Scientist: The target is bacterial dTDP-4-dehydrorhamnose 3,5-epimerase.

Target sequence: MKYTPTNIAGVTIIDIEPHRDHRGFFSRIFCADEFSERGLISDVSQTSICMNHTRGTVRGLHRQLPPHAEAKLVRCIRGAIADVAVDVRPESPTYGKHVMVELSAENHRGLFIPPYIAHGFQTLTDDTEVLYQISGPYVPDSEQNFRWNEPEFGIAWPLPVTVISEKDASWPLLDSGLTAAESAQP

Starting minibinder: SSALMKIVRGFGEEDRKKSDEELKADIAIALAEYKKIKAQPDTDENRGDLFVLRFYINHLLQILAARQ

Predicted complex (target, then binder):
Amino acid sequence: MKYTPTNIAGVTIIDIEPHRDHRGFFSRIFCADEFSERGLISDVSQTSICMNHTRGTVRGLHRQLPPHAEAKLVRCIRGAIADVAVDVRPESPTYGKHVMVELSAENHRGLFIPPYIAHGFQTLTDDTEVLYQISGPYVPDSEQNFRWNEPEFGIAWPLPVTVISEKDASWPLLDSGLTAAESAQP
Amino acid sequence: SSALMKIVRGFGEEDRKKSDEELKADIAIALAEYKKIKAQPDTDENRGDLFVLRFYINHLLQILAARQ
């Protein structure tokens, strides 16, 4: 597989190298040995499908809190998404920066998201299916969340939002939290 | 700064074990550091530090909100 680093350390674009014949192609979409050789977490604990009916659906932005080292390999297996990773690691030189990558059934592209990166996506088609491979244990109640339209991240979502959960639509903006903290002072 | 380094090293799941009073005290410390840096020149380093402080305050507020 082809591994292309992004401007955010550890966030890695993964492209297939298909073997083709008259029937179509065969390609690995994950290889534990190749991931390990490149310092990518390869210990997959669960694989999940996320189905979305409506074009323009937004999910995110979410991360697991330290020390819960959840890594994700994200692929779109039906339709297309704009997949987003936001660097919220406190010591990172790219803190507050994001990448947006189109993942689709047609391009077969994957995005590897290392631990402690906030993740979300917007669907670009109706009836979109997203495949997750998750490394590390799932720990409920250990999420940190950010609003999809946080001005500090500057995410230029490709479409108007059509569907979003009440929770994802209402996470506090960073400046609203600051104002609330200032108001609570004596 | 010293306060910022403590925040960077401590930011995580252990904050969920703090009492409401401890969380509010930590917010007050982080807010004081934010105001101090905000009064300094607008440099790349200072903007980064201000980002970290806002994410930390937001993290602590989310813990408090989850407790109702």

Every structure and every shift in binding here comes from prediction, not measurement.

What happens in the first round, with the binder's glycine 48 to valine?

Colleague: Gly48 is in helix 4, with unknown contacts because the starting binder cannot be placed reliably on the target. The predicted effect is neutral. Val48 finds no lasting partner, and the parent sequence stays.

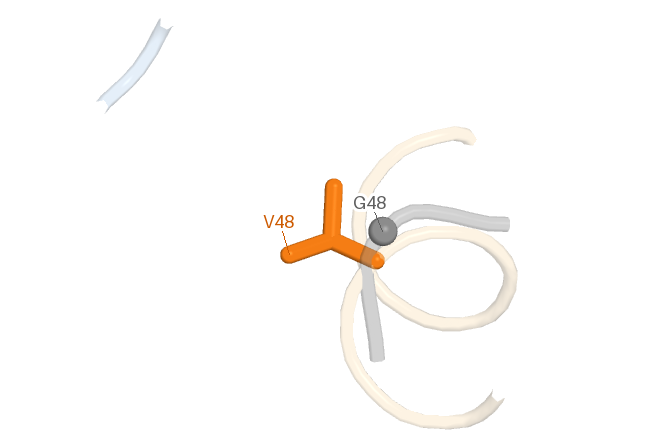
Glycine 48 to valine, with no target residue near enough to draw; close-ups show old side chains gray, new ones orange and target residues blue. Each close-up shows one of several predicted models, with close polar atoms joined by dashes; a bond that most other predictions lack is treated as absent in the text.

Scientist: And asparagine 58 to serine, in the same helix?

Colleague: Asn58's partners are equally uncertain. The swap scores below the parent sequence and is dropped. With the placement still unresolved, contacts cannot explain why.

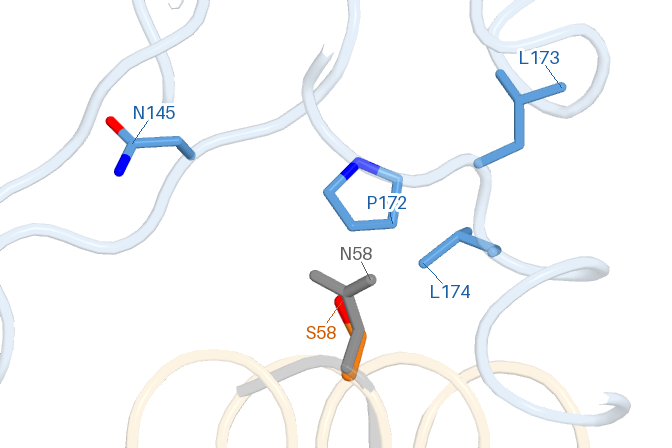
Asparagine 58 to serine, with target Asn145, Pro172 and Leu174.

Scientist: What about glutamate 13 to alanine?

Colleague: Glu13, in helix 2, also has no contacts we can trust. The modelled interaction gets stronger, and Ala13 joins the parent sequence. Its backbone hydrogen-bonds to the backbone of target Pro66. Removing a long, charged side chain may let the main chains approach.

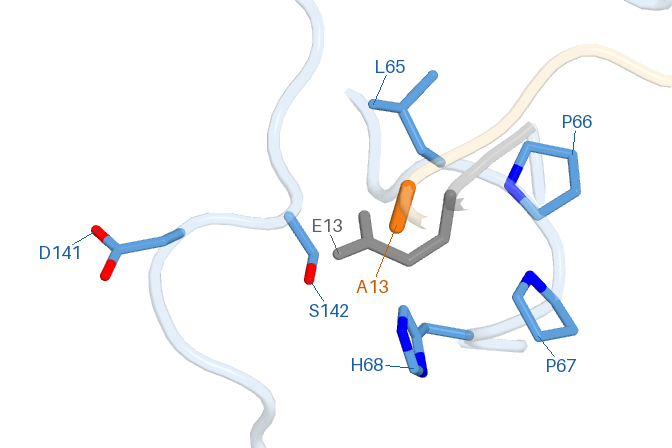
Glutamate 13 to alanine, with target Pro66, Asp141 and Ser142.

Scientist: On that background, how does asparagine 58 to alanine fare?

Colleague: Asn58 rests against target Leu174. The swap scores about level and is not kept. Ala58 still meets Leu174, suggesting a small side chain suffices for that contact, though binder Leu31 loses touch with target Gln185.

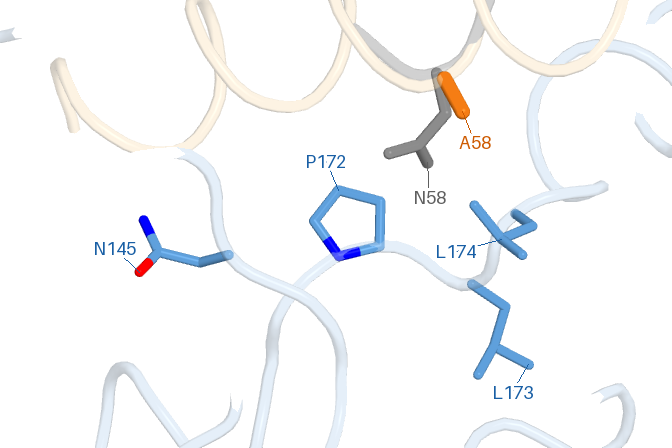
Asparagine 58 to alanine, with target Asn145, Pro172 and Leu174.

Scientist: And valine 52 to isoleucine?

Colleague: Val52, in helix 4, lies against the target's loop residues Pro90 and Tyr95. Predicted binding hardly moves, so valine stays. Isoleucine reaches the same pair, and its extra carbon apparently adds little.

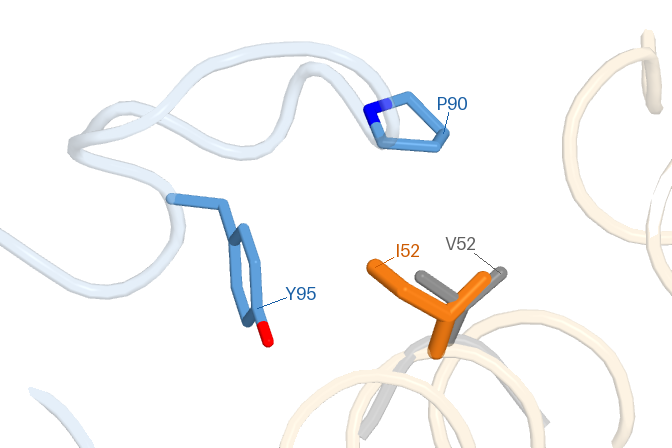
Valine 52 to isoleucine, with target Pro90 and Tyr95.

Scientist: In helix 3, what does isoleucine 27 to leucine do?

Colleague: Ile27 meets Ala181 on a target helix. The predicted effect is neutral, leaving the parent sequence unchanged. Leucine covers the same alanine, as seems reasonable for an equally sized hydrophobic residue.

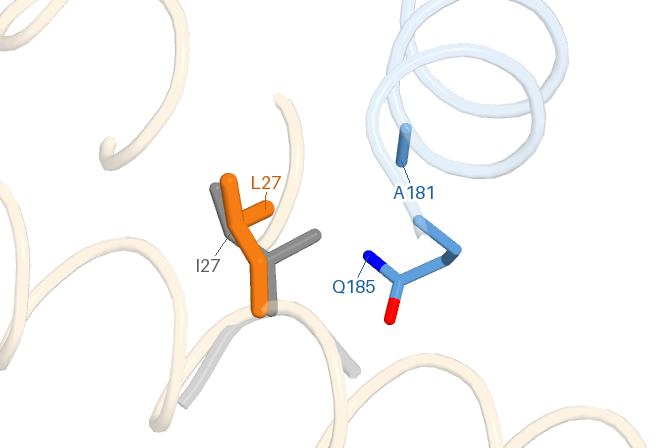
Isoleucine 27 to leucine, with target Ala181 and Gln185.

Scientist: How about valine 52 to threonine?

Colleague: Val52 still sits on target Pro90 and Tyr95. This variant underperforms in silico and is set aside. The binder no longer has a dependable placement. Perhaps this parent sequence relies on valine's nonpolar contact, but there are no new contacts to judge by.

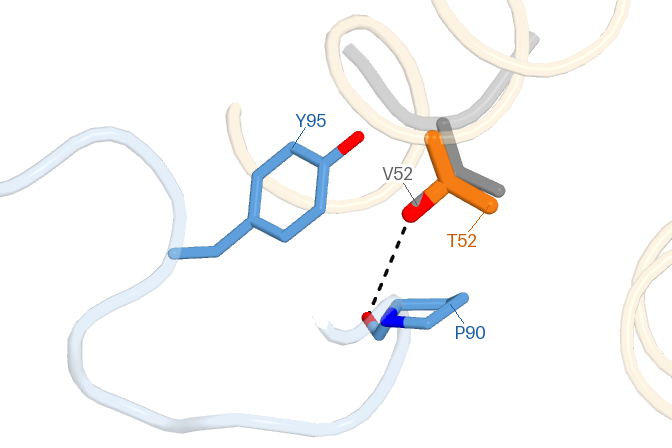
Valine 52 to threonine, with target Pro90 and Tyr95.

Scientist: And lysine 35 to asparagine?

Colleague: Lys35, in helix 3, only grazes target Glu182. The modelled interaction is about as strong, and lysine stays. Asn35 brushes the same glutamate, so the positive charge probably contributes little.

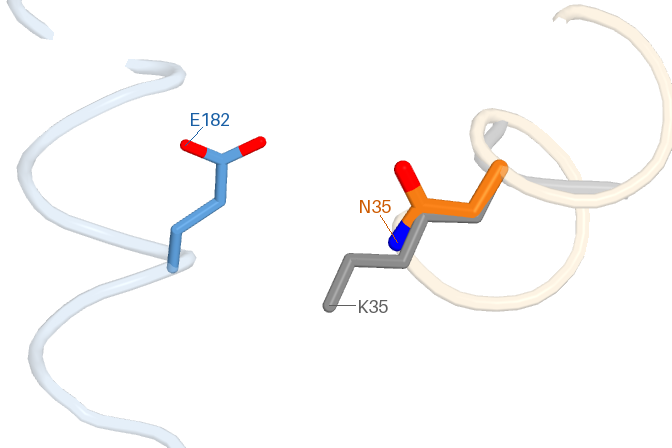
Lysine 35 to asparagine, with target Glu182.

Scientist: What comes of glycine 48 to leucine?

Colleague: Gly48 now makes faint contact with target Tyr95. The swap roughly ties with the parent sequence and is not adopted. Leu48 leans on Tyr95, and binder Arg9 gains a salt bridge to target Glu91, yet these additions bring no clear predicted benefit.

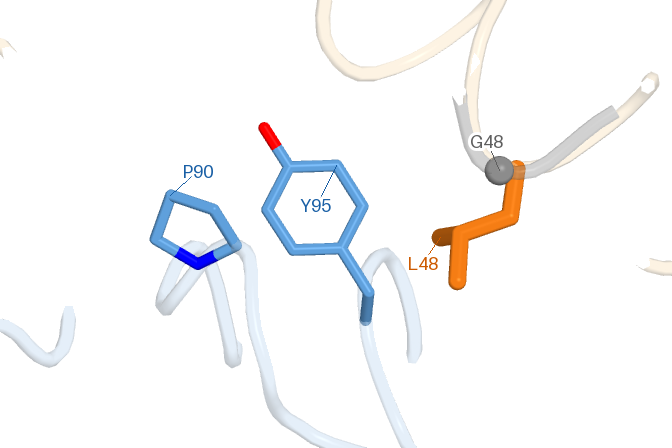
Glycine 48 to leucine, with target Pro90 and Tyr95.

Scientist: And phenylalanine 55 to valine, in helix 4?

Colleague: Phe55 contacts a hydrophobic target patch of Val88, Tyr95, Phe146, Phe153 and Leu174. The variant scores far above the parent sequence and replaces it. Val55 keeps Phe146 and Leu174 and makes a backbone hydrogen bond to target Gln144, while binder Phe51 picks up Phe153. Two rings one helical turn apart may crowd this patch, with valine letting the helix settle.

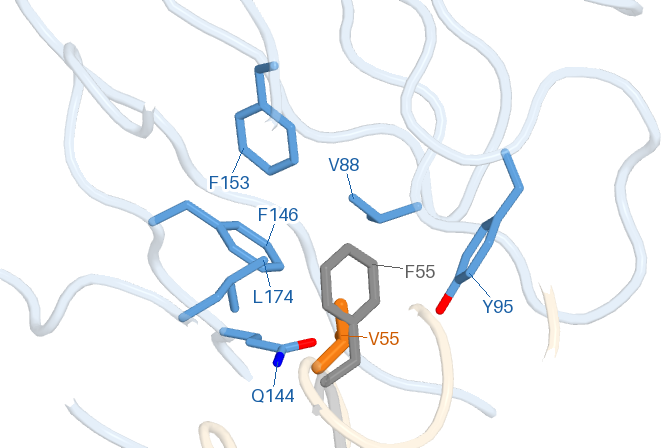
Phenylalanine 55 to valine, with target Gln144, Phe146, Phe153 and Leu174.

Scientist: What follows from valine 55 to alanine?

Colleague: Val55 holds those contacts with Gln144, Phe146 and Leu174. The predicted effect is negative, so valine remains. Ala55 only skims target Tyr95, Gln144 and Leu174. The site seems to suit an intermediate size, with alanine too small and phenylalanine too bulky.

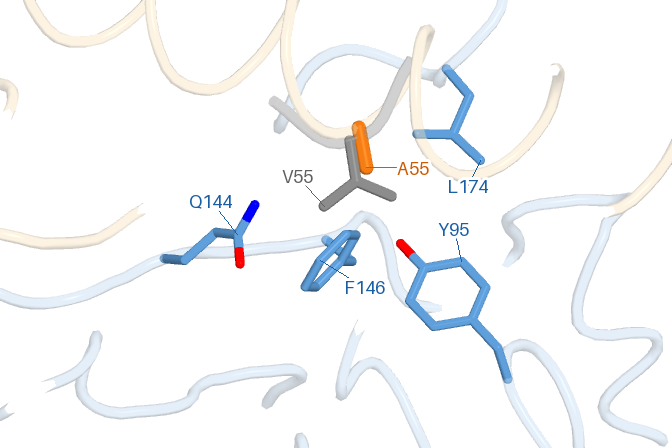
Valine 55 to alanine, with target Tyr95, Gln144, Phe146 and Leu174.

Scientist: What does valine 52 to threonine do in this round?

Colleague: Val52 again starts against target Pro90 and Tyr95. This time the swap outperforms the parent sequence in silico and is carried forward. Thr52 keeps only Pro90, while binder Phe51 gains target Val88. The two threonine rounds differ only at position 55, so Val55 may allow a small repositioning that Phe55 obstructs.

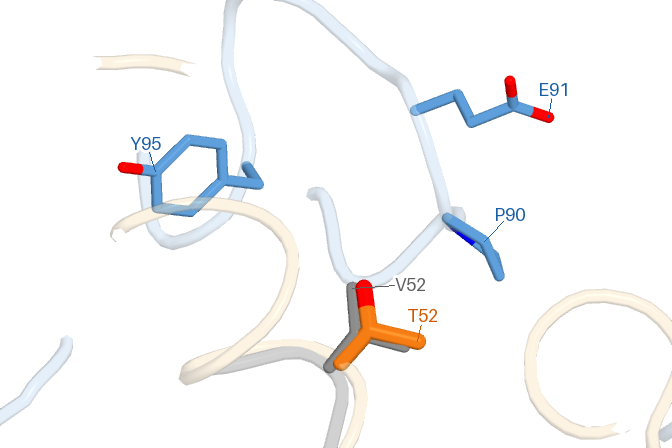
Valine 52 to threonine, with target Pro90, Glu91 and Tyr95.

Scientist: In helix 1, what about arginine 9 to phenylalanine?

Colleague: Arg9 has no consistent target partner. Predicted binding is essentially unchanged, and arginine stays. The ring finds no partner either, probably because it lies outside the interface.

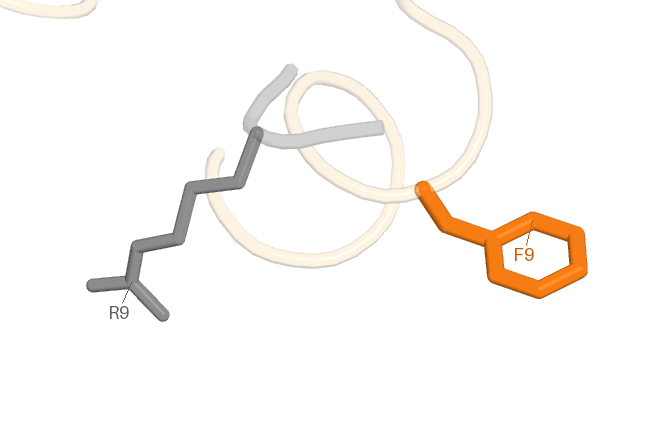
Arginine 9 to phenylalanine, with the old binder overlaid on the new pose and no target residue near enough to draw.

Scientist: And phenylalanine 51 to serine?

Colleague: From helix 4, Phe51 nestles among target Val88, Tyr95, Gly96, Glu152 and Phe153. The modelled interaction gets much weaker, and the swap is dropped. Ser51 touches Tyr95, makes a backbone hydrogen bond to it and also hydrogen-bonds to Glu152. Binder Phe11 and Val55 gain target Pro90 and Tyr95 respectively, while binder Gly48 loses its backbone hydrogen bond to Tyr95. The new contacts apparently cannot replace the ring's broad packing.

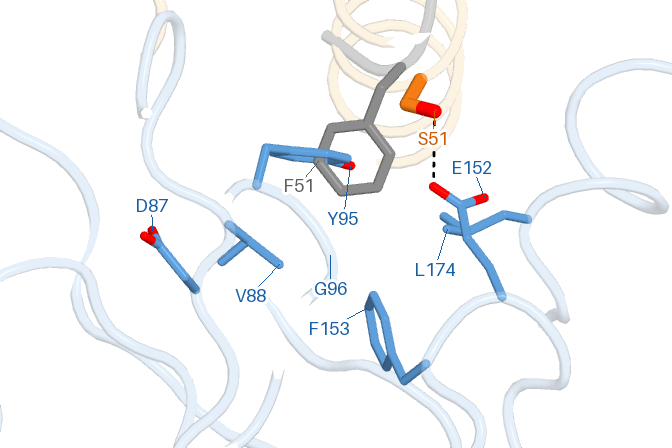
Phenylalanine 51 to serine, with target Val88, Tyr95, Glu152 and Phe153.

Scientist: How does arginine 54 to phenylalanine fare?

Colleague: Arg54, also in helix 4, forms salt bridges with target Glu152 and Asp175. The variant scores far below the parent sequence, which stands. Phe54 lies against target Glu152, Leu174 and Leu178, but probably leaves the two acids without a balancing charge.

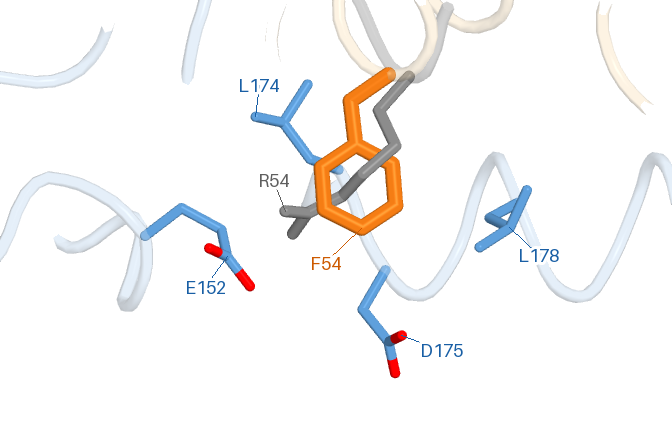
Arginine 54 to phenylalanine, with target Glu152, Leu174, Asp175 and Leu178.

Scientist: And arginine 54 to leucine?

Colleague: Arg54 starts with the same salt bridges. The predicted effect is strongly negative, so arginine is retained. Leu54 reaches only target Leu178. Both hydrophobic replacements give up the charge pairing, which is the likely cost.

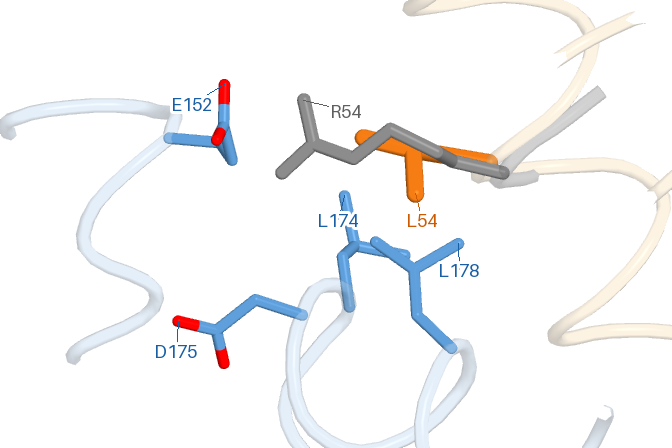
Arginine 54 to leucine, with target Glu152, Asp175 and Leu178.

Scientist: What about arginine 9 to methionine?

Colleague: Arg9 still lacks a regular contact. The swap scores about even and is not kept. Met9 also stays unengaged, suggesting this position matters little to the interface.

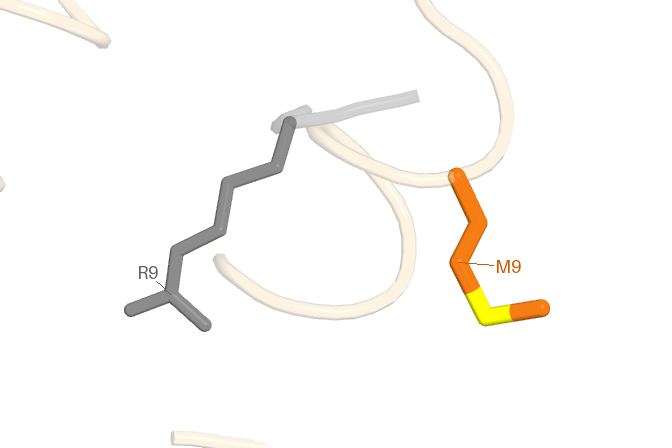
Arginine 9 to methionine, with the old binder overlaid on the new pose and no target residue within drawing range.

Scientist: Which design ranks best overall?

Colleague: The one combining glutamate 13 to alanine, phenylalanine 55 to valine and valine 52 to threonine. It scores far above the start, and its interface is predicted with confidence.

Its sequence: SSALMKIVRGFGAEDRKKSDEELKADIAIALAEYKKIKAQPDTDENRGDLFTLRVYINHLLQILAARQ

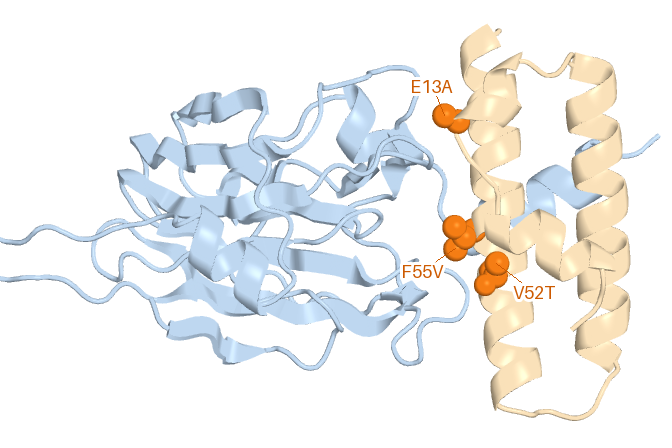
The whole final complex, with the target pale blue, the binder pale orange and side chains that differ from the start as orange spheres.

Scientist: So what does this target want from a binder?

Colleague: The predictions favor an interface centered on binder helix 4. That means a large hydrophobic ring at 51 for the target patch around Val88, Tyr95 and Phe153, arginine at 54 for Glu152 and Asp175, and a medium hydrophobic residue at 55 for Phe146 and Leu174. Threonine is favored at 52 with Val55 present, but not with Phe55. In helix 2, alanine is preferred to glutamate at 13, where the backbone meets target Pro66.

Binder Asn58 and Gln62 add modelled hydrogen bonds to the target backbone at Pro172 and Asn145 respectively, and binder Arg16 does so at Asp141 and Glu143, though no swap tests 16 or 62. Positions 9, 27, 35 and 48 tolerate the swaps tried.

The predictions argue against serine at 51, hydrophobic replacements at 54, and either phenylalanine or alanine at 55. Serine at 58 is also disfavored, at least in the starting design.